Mutating a nanobody against DsrE

The surface this nanobody covered lay on the bacterial sulfur reduction protein DsrE and took in parts of helices, strands and loops. It offered aliphatic and aromatic side chains, interspersed with lysine, arginine and aspartate. Nothing here came from measurement; every structure and outcome was predicted.

The target sequence was: MLNDQKKLGLMVSVSPDKPGFAQALTQAEKALANGDKVYLYCIDDAVEGLSDSRLIKLKSNGLNLFGCAYSVRQRKLPLNDSAIFTGLSVLSDIMADTDRFESFN

The starting nanobody was: ELQLVESGGGLVQAGGSLTVSCAASGDTTSIAVEGWSRQAPGKERELVAEIDSDGFTLYADTVKGRFTISRDNAKNTLYLQMNSLKPEDTAMYYCAAITYSDGSLRVHWGQGTQVTVSG

Predicted complex (target, then binder):
């Protein structure tokens, strides 16, 4: 019973003002409410949304939030602890380890 | 289990330099990110520098150009070289590592090493 937890991986590549960003957050919220483990990886323009209040709320509800270190450096965004900043190897591990993986471009 | 032990802290004059080290032992193969944070008395802990498994580095604006993070993979040791030290750099410096394996994410902290900049 308690070992029946599903794992959802989400990748987002668009900025917070785009529909894809909101759609990914909706999927994350629904999965968290269902008791799933959720991993969300922001890459490209999506790293601009790592301090978005919607994402901060999902983190408080258990979302594991990641940001692409390269994308952050290219955009000269400040280092902070809003997310775990990694390279693409962690994204690859998320894809391999989750029961379902979806991307939002 | 991954364990982190900091060393190299001490008292140094303003304008001076100091290197702190973080020795990792145990299972280091799942480390995704390593880094340094610091906490000054009466302040919140702040991220100082990070290095990922590909060697890509990020720095806080307050230390950019003065501090350098590096890793010696043969010794499983993370370094923070601190130059042009200021009294404002006085803090407890903590090593951290984030591991990701089998869908499990864990944060590991060291005990900290004190750096005091006088003058």

Residues were numbered sequentially along each chain, not by an antibody scheme. Every mutation was made in the best nanobody so far, which I will call the template.

Let us begin in CDR2 with Leu58→Val. The leucine rested against target Ala69, Arg73, Leu79 and Phe85. In predicted binding the mutant roughly matched the template, which stayed in place. Valine kept these contacts except Arg73, suggesting that this one was dispensable. Elsewhere, binder Val33 reached target Ile84, binder Glu50 traded packing on target Leu79 for a hydrogen bond to the Phe85 backbone, and binder Asp102 no longer sat near the like charge of target Asp97.

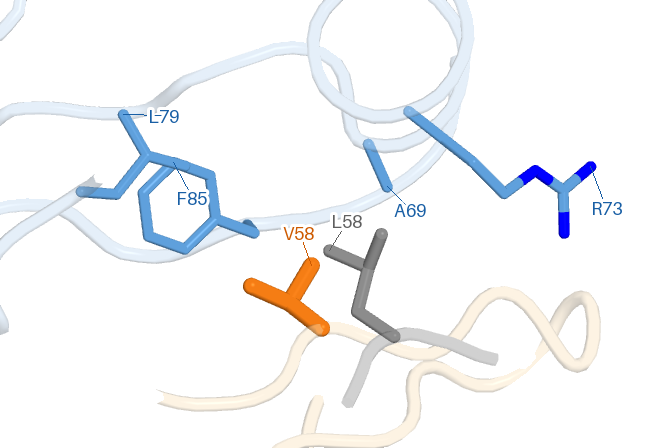
Leu58→Val beside target Ala69, Arg73, Leu79 and Phe85, with the old side chain gray, the new one orange and target residues blue. These views use one predicted model apiece and draw its polar contacts as dashes; only those that persist from model to model count as bonds in the text.

Val33→Tyr changed a CDR1 residue that touched Thr86 on a target strand. When tyrosine was introduced, the modelled complex was weaker. No reliable pose emerged, so I can only suggest that the ring lacked room.

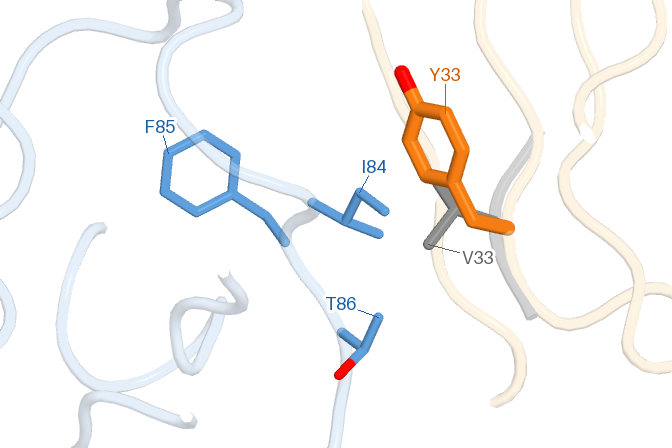
Val33→Tyr, laid onto the template's pose, with target Ile84, Phe85 and Thr86.

In CDR3, Tyr100→Leu replaced a ring lying against target Tyr39, Asp93 and Ile94. This binder was predicted to bind more weakly than the template, and its placement was uncertain. Leucine, though hydrophobic, perhaps could not supply the broad face of a ring.

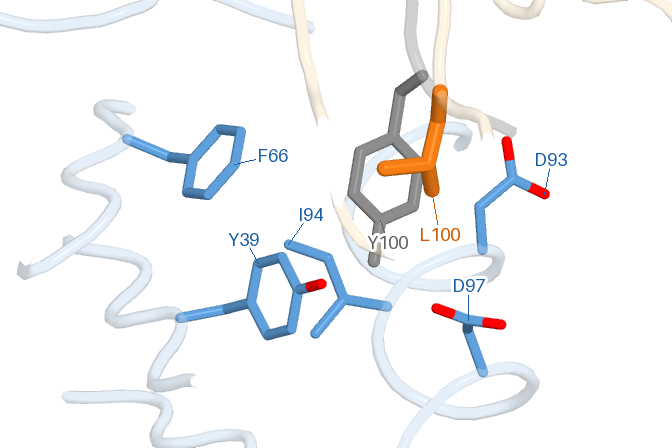
Tyr100→Leu with target Tyr39, Phe66, Asp93, Ile94 and Asp97.

Gly103→Trp altered a CDR3 residue whose backbone hydrogen-bonded to target Lys37, Tyr39 and Asp97. The computed complex was less tight than the template's and had no dependable geometry. A bulky side chain may have kept that backbone from approaching.

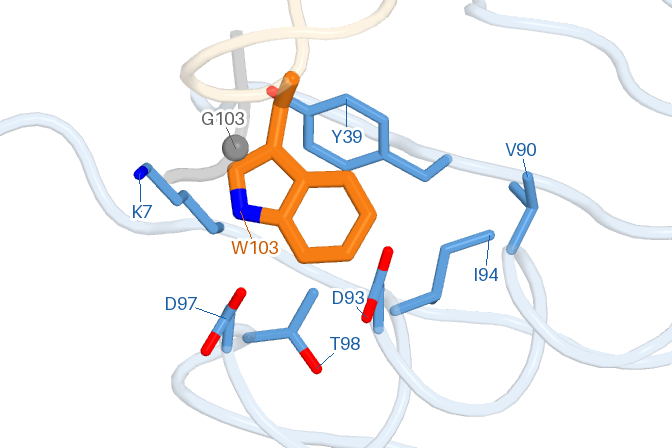
Gly103→Trp among target residues including Lys7, Tyr39 and Asp97.

Tyr100→Ile returned to the ring beside target Tyr39, Asp93 and Ile94. The mutant underperformed the template in prediction and could not be placed with confidence. As with leucine, a smaller aliphatic group seemed a poor substitute.

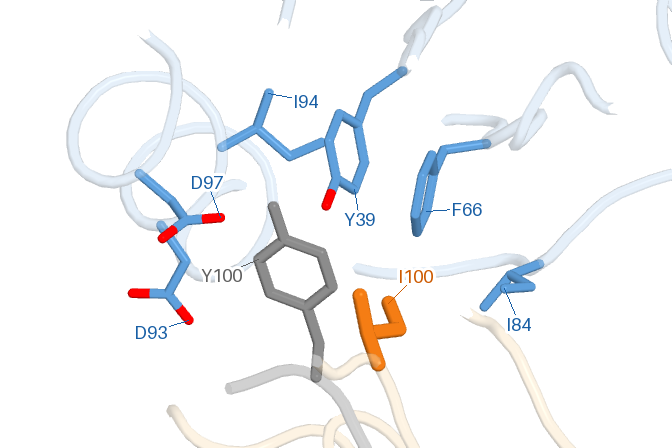
Tyr100→Ile among target residues including Tyr39, Asp93 and Ile94.

Leu58→Tyr put a ring where leucine had met target Ala69, Arg73, Leu79 and Phe85. With this mutation, the predicted complex was weaker, and its contacts were unclear. A site that accepted the smaller valine may have been too cramped for tyrosine.

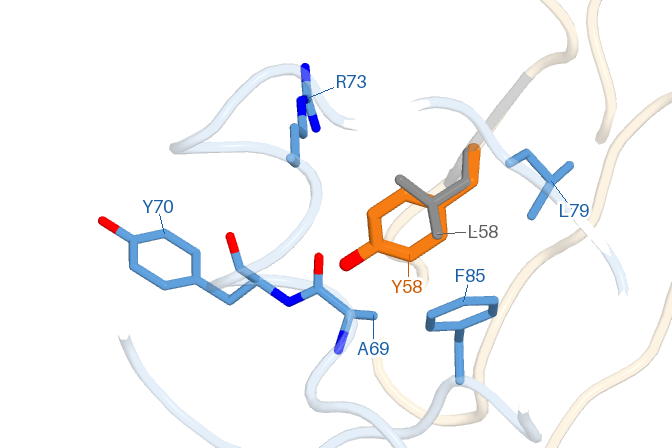
Leu58→Tyr, laid onto the template's pose, with target Ala69, Tyr70, Arg73, Leu79 and Phe85.

Val33→Ile added a single carbon to the side chain touching target Thr86. This nanobody was expected to bind more weakly than the template. Its pose was unresolved, but both larger residues had now fared worse here, hinting at limited space.

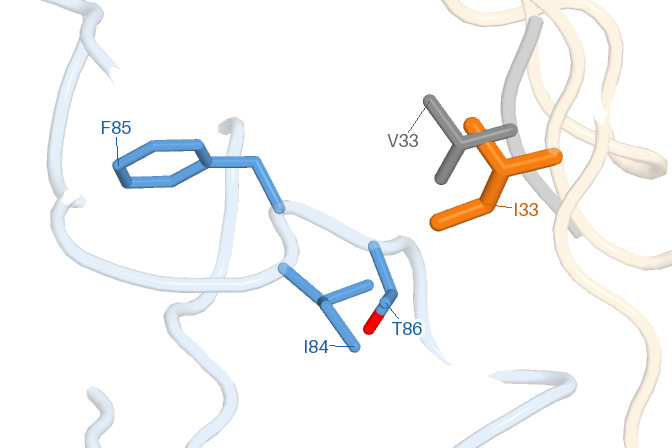
Val33→Ile with target Ile84, Phe85 and Thr86.

Leu58→His brought a polar ring to the leucine's place against target Ala69, Arg73, Leu79 and Phe85. The modelled complex held less tightly than the template's, with no trustworthy arrangement. Taken with valine and tyrosine, this suggested a preference for compact aliphatic groups.

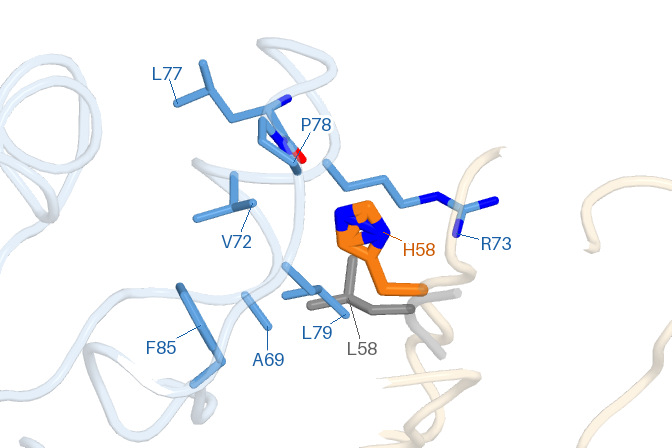
Leu58→His among target residues including Ala69, Val72, Arg73, Leu79 and Phe85.

Asp52→His changed a CDR2 residue that only grazed target Ala69, Thr86 and Gly87. Its predicted binding fell short of the template's, and no convincing pose was found. Either the added bulk or the lost carboxylate could have been responsible.

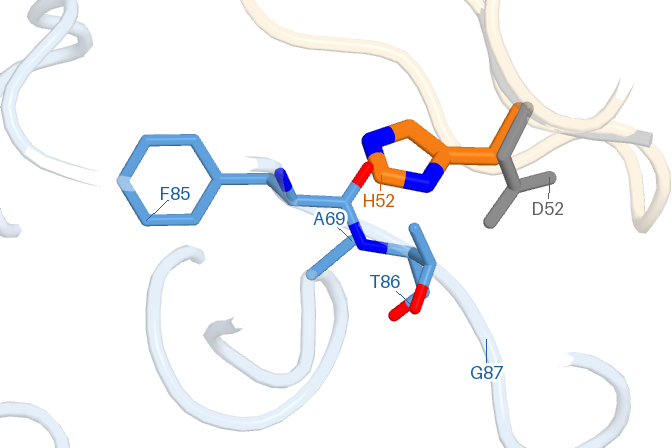
Asp52→His, laid onto the template's pose, with target Ala69, Phe85, Thr86 and Gly87.

Thr57→Asn exchanged small polar residues at a CDR2 position that brushed target Arg73. With asparagine in place, computed binding was about the same, and the template was retained. The contact remained marginal, which probably explained the indifference.

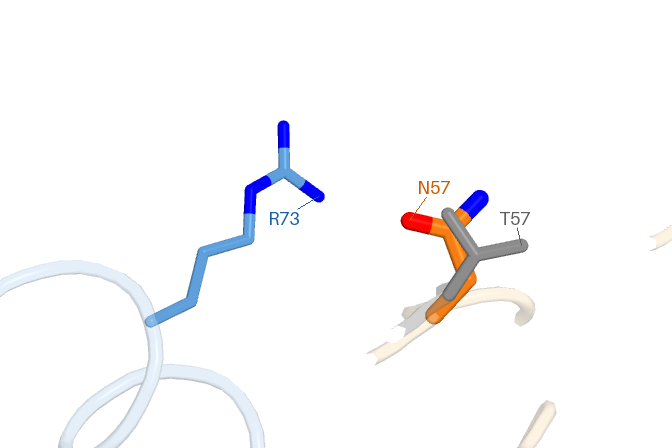
Thr57→Asn with target Arg73.

Tyr100→Asp put a short acid in place of the ring touching target Tyr39, Asp93 and Ile94. This binder was modelled as binding more weakly than the template. Its pose was doubtful, but it presumably lost packing surface and brought negative charge near target Asp93 and Asp97.

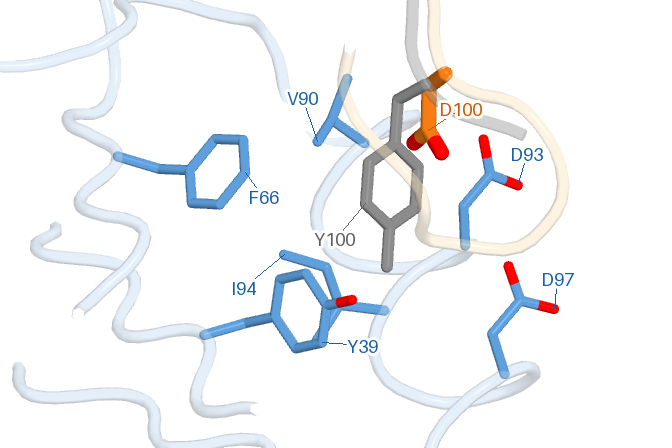
Tyr100→Asp, laid onto the template's pose, with target residues including Tyr39, Asp93, Ile94 and Asp97.

Gly103→Tyr revisited the glycine whose backbone bonded to target Lys37, Tyr39 and Asp97. The resulting complex was predicted to be less tight than the template's, and lacked a clear orientation. As with tryptophan, a ring may have crowded the target or disturbed a loop shape that glycine allowed.

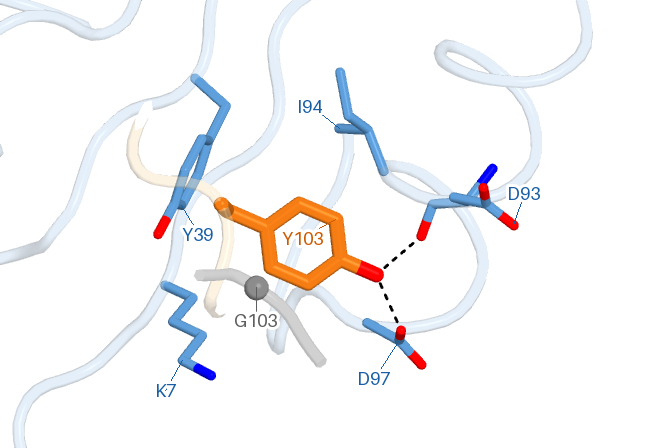
Gly103→Tyr with target Lys7, Tyr39, Asp93, Ile94 and Asp97.

Phe56→Lys replaced a CDR2 ring that leaned on Tyr70 and Arg73 of a target helix. The mutant was computed to underperform the template, and gave no credible pose. Lysine plausibly sacrificed nonpolar packing while setting a positive charge beside the arginine.

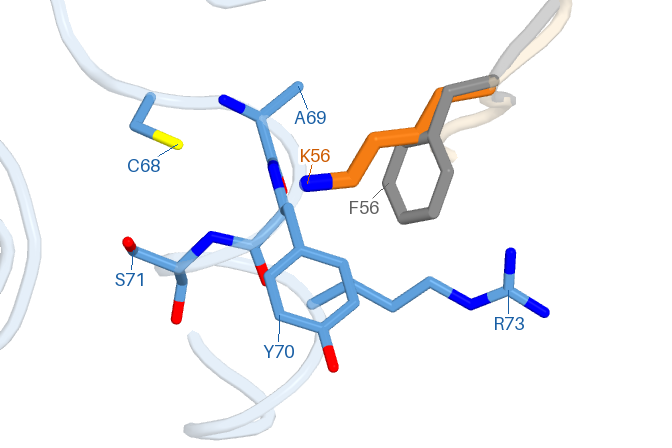
Phe56→Lys, laid onto the template's pose, with target residues including Ala69, Tyr70 and Arg73.

Glu34→Met altered a CDR1 residue with no consistent target contact. Once methionine was introduced, the predicted complex was weaker and its geometry uncertain. The contacts did not explain this result.

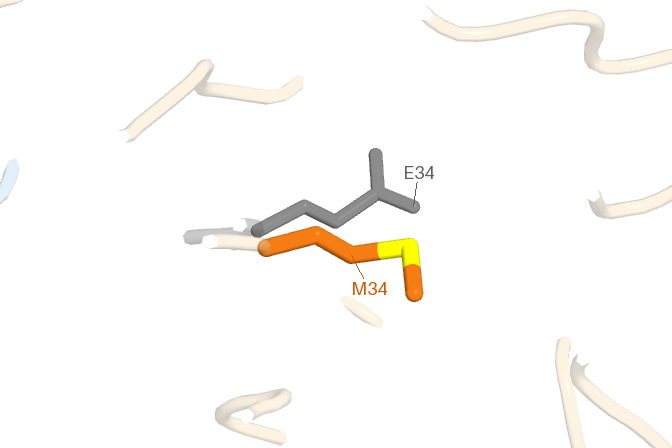
Glu34→Met, with no target residue close enough to be drawn.

Phe56→Ile put a branched aliphatic side chain where the ring had met target Tyr70 and Arg73. This binder was predicted to bind far more strongly than the template, and became the new template. Isoleucine kept both contacts and added target Ala69. Elsewhere, binder Tyr59 formed a backbone-to-backbone hydrogen bond with target Leu79, binder Asp61 settled against target Pro78, and binder Tyr100 hydrogen-bonded to target Asp97. My reading is that a group smaller than phenylalanine, yet nonpolar unlike lysine, let the nanobody seat more closely.

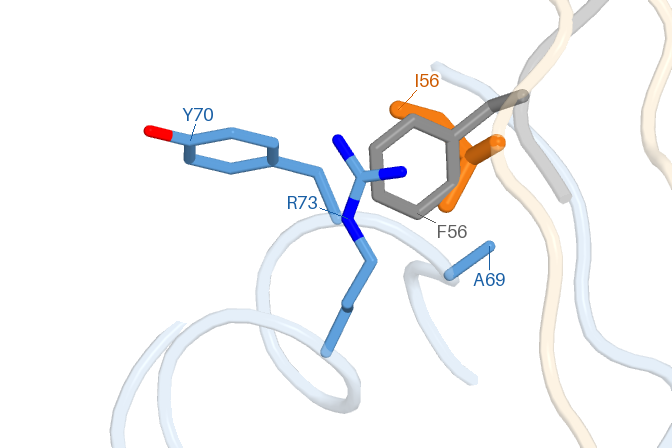
Phe56→Ile with target Ala69, Tyr70 and Arg73.

On that template, Ile98→His changed a CDR3 residue lying against Ile84 on a target strand. The modelled complex held more tightly than the template's, so His98 was carried forward with Ile56. Histidine touched the same target residue, and the contacts therefore left the gain unexplained.

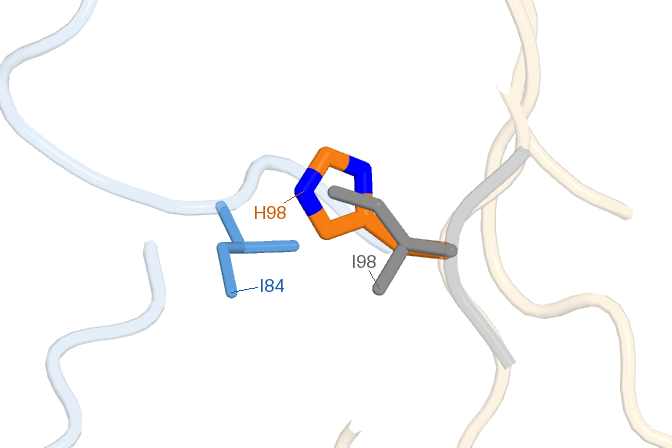
Ile98→His with target Ile84.

Tyr100→Trp enlarged the ring against target Tyr39, Asp93 and Ile94. In predicted binding it roughly matched the template, so tyrosine stayed. Tryptophan preserved that packing and hydrogen-bonded to target Asp97. Set beside leucine, isoleucine and aspartate, this pointed to a need for an aromatic face, although those were tried on an earlier template.

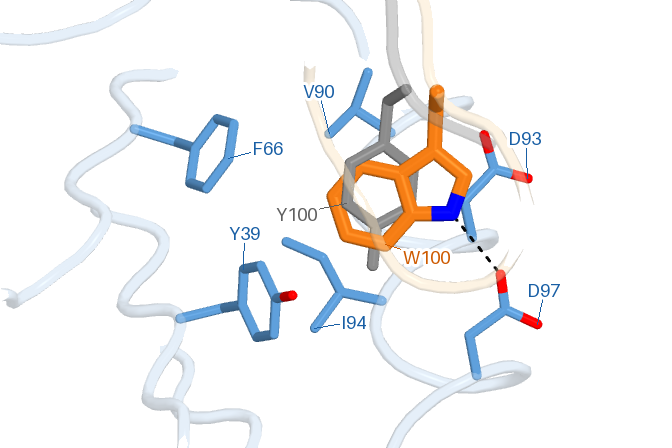
Tyr100→Trp among target residues including Tyr39, Asp93, Ile94 and Asp97.

Thr57→Ile placed a nonpolar group where threonine had skimmed target Arg73. When it was introduced, computed binding was essentially no different, and threonine was kept. Like asparagine, isoleucine hardly reached the arginine, so this side chain seemed to contribute little.

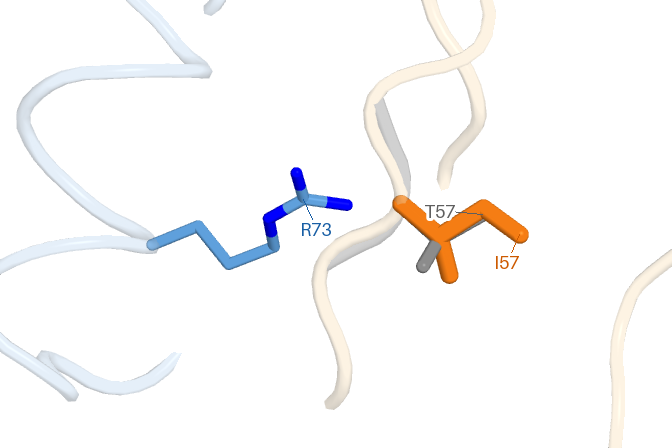
Thr57→Ile with target Arg73.

The best design overall was thus Phe56→Ile + Ile98→His, with a confidently modelled interface and far better predicted binding than the start.

Its sequence was: ELQLVESGGGLVQAGGSLTVSCAASGDTTSIAVEGWSRQAPGKERELVAEIDSDGITLYADTVKGRFTISRDNAKNTLYLQMNSLKPEDTAMYYCAAHTYSDGSLRVHWGQGTQVTVSG

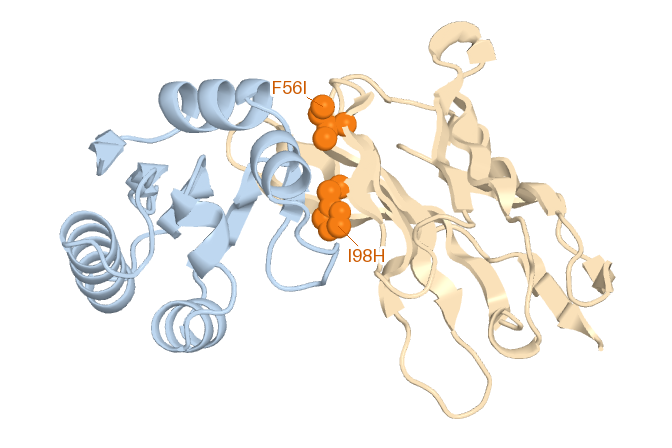
The whole final complex, with the target pale blue, the binder pale orange and the side chains that differ from the start as orange spheres.

So what did this target want from a binder? Against the target surface around Ala69, Arg73 and Leu79, the predictions favored compact aliphatic side chains: isoleucine at binder position 56, and leucine or valine at 58. Binder Leu47, Glu50, Tyr59 and Asp61 lined the target loop from Pro78 to Asp81. Binder Asp52, marginal at first, ended up against target Ala69 and Thr86 and hydrogen-bonded to the Gly87 backbone.

In CDR3, the predictions favored histidine at 98 against target Ile84, an aromatic ring at 100 against target Tyr39, Asp93 and Ile94, and glycine at 103, whose backbone bonded to target Tyr39 and Asp97. Binder Leu105 covered target Phe66 and Ile84 but was never varied.

Binder position 57 tolerated both replacements. The changes to avoid in the binder, as far as these predictions went, were rings at 52, 58 or 103, anything larger than valine at 33, lysine at 56, methionine at 34, and loss of the aromatic ring at 100.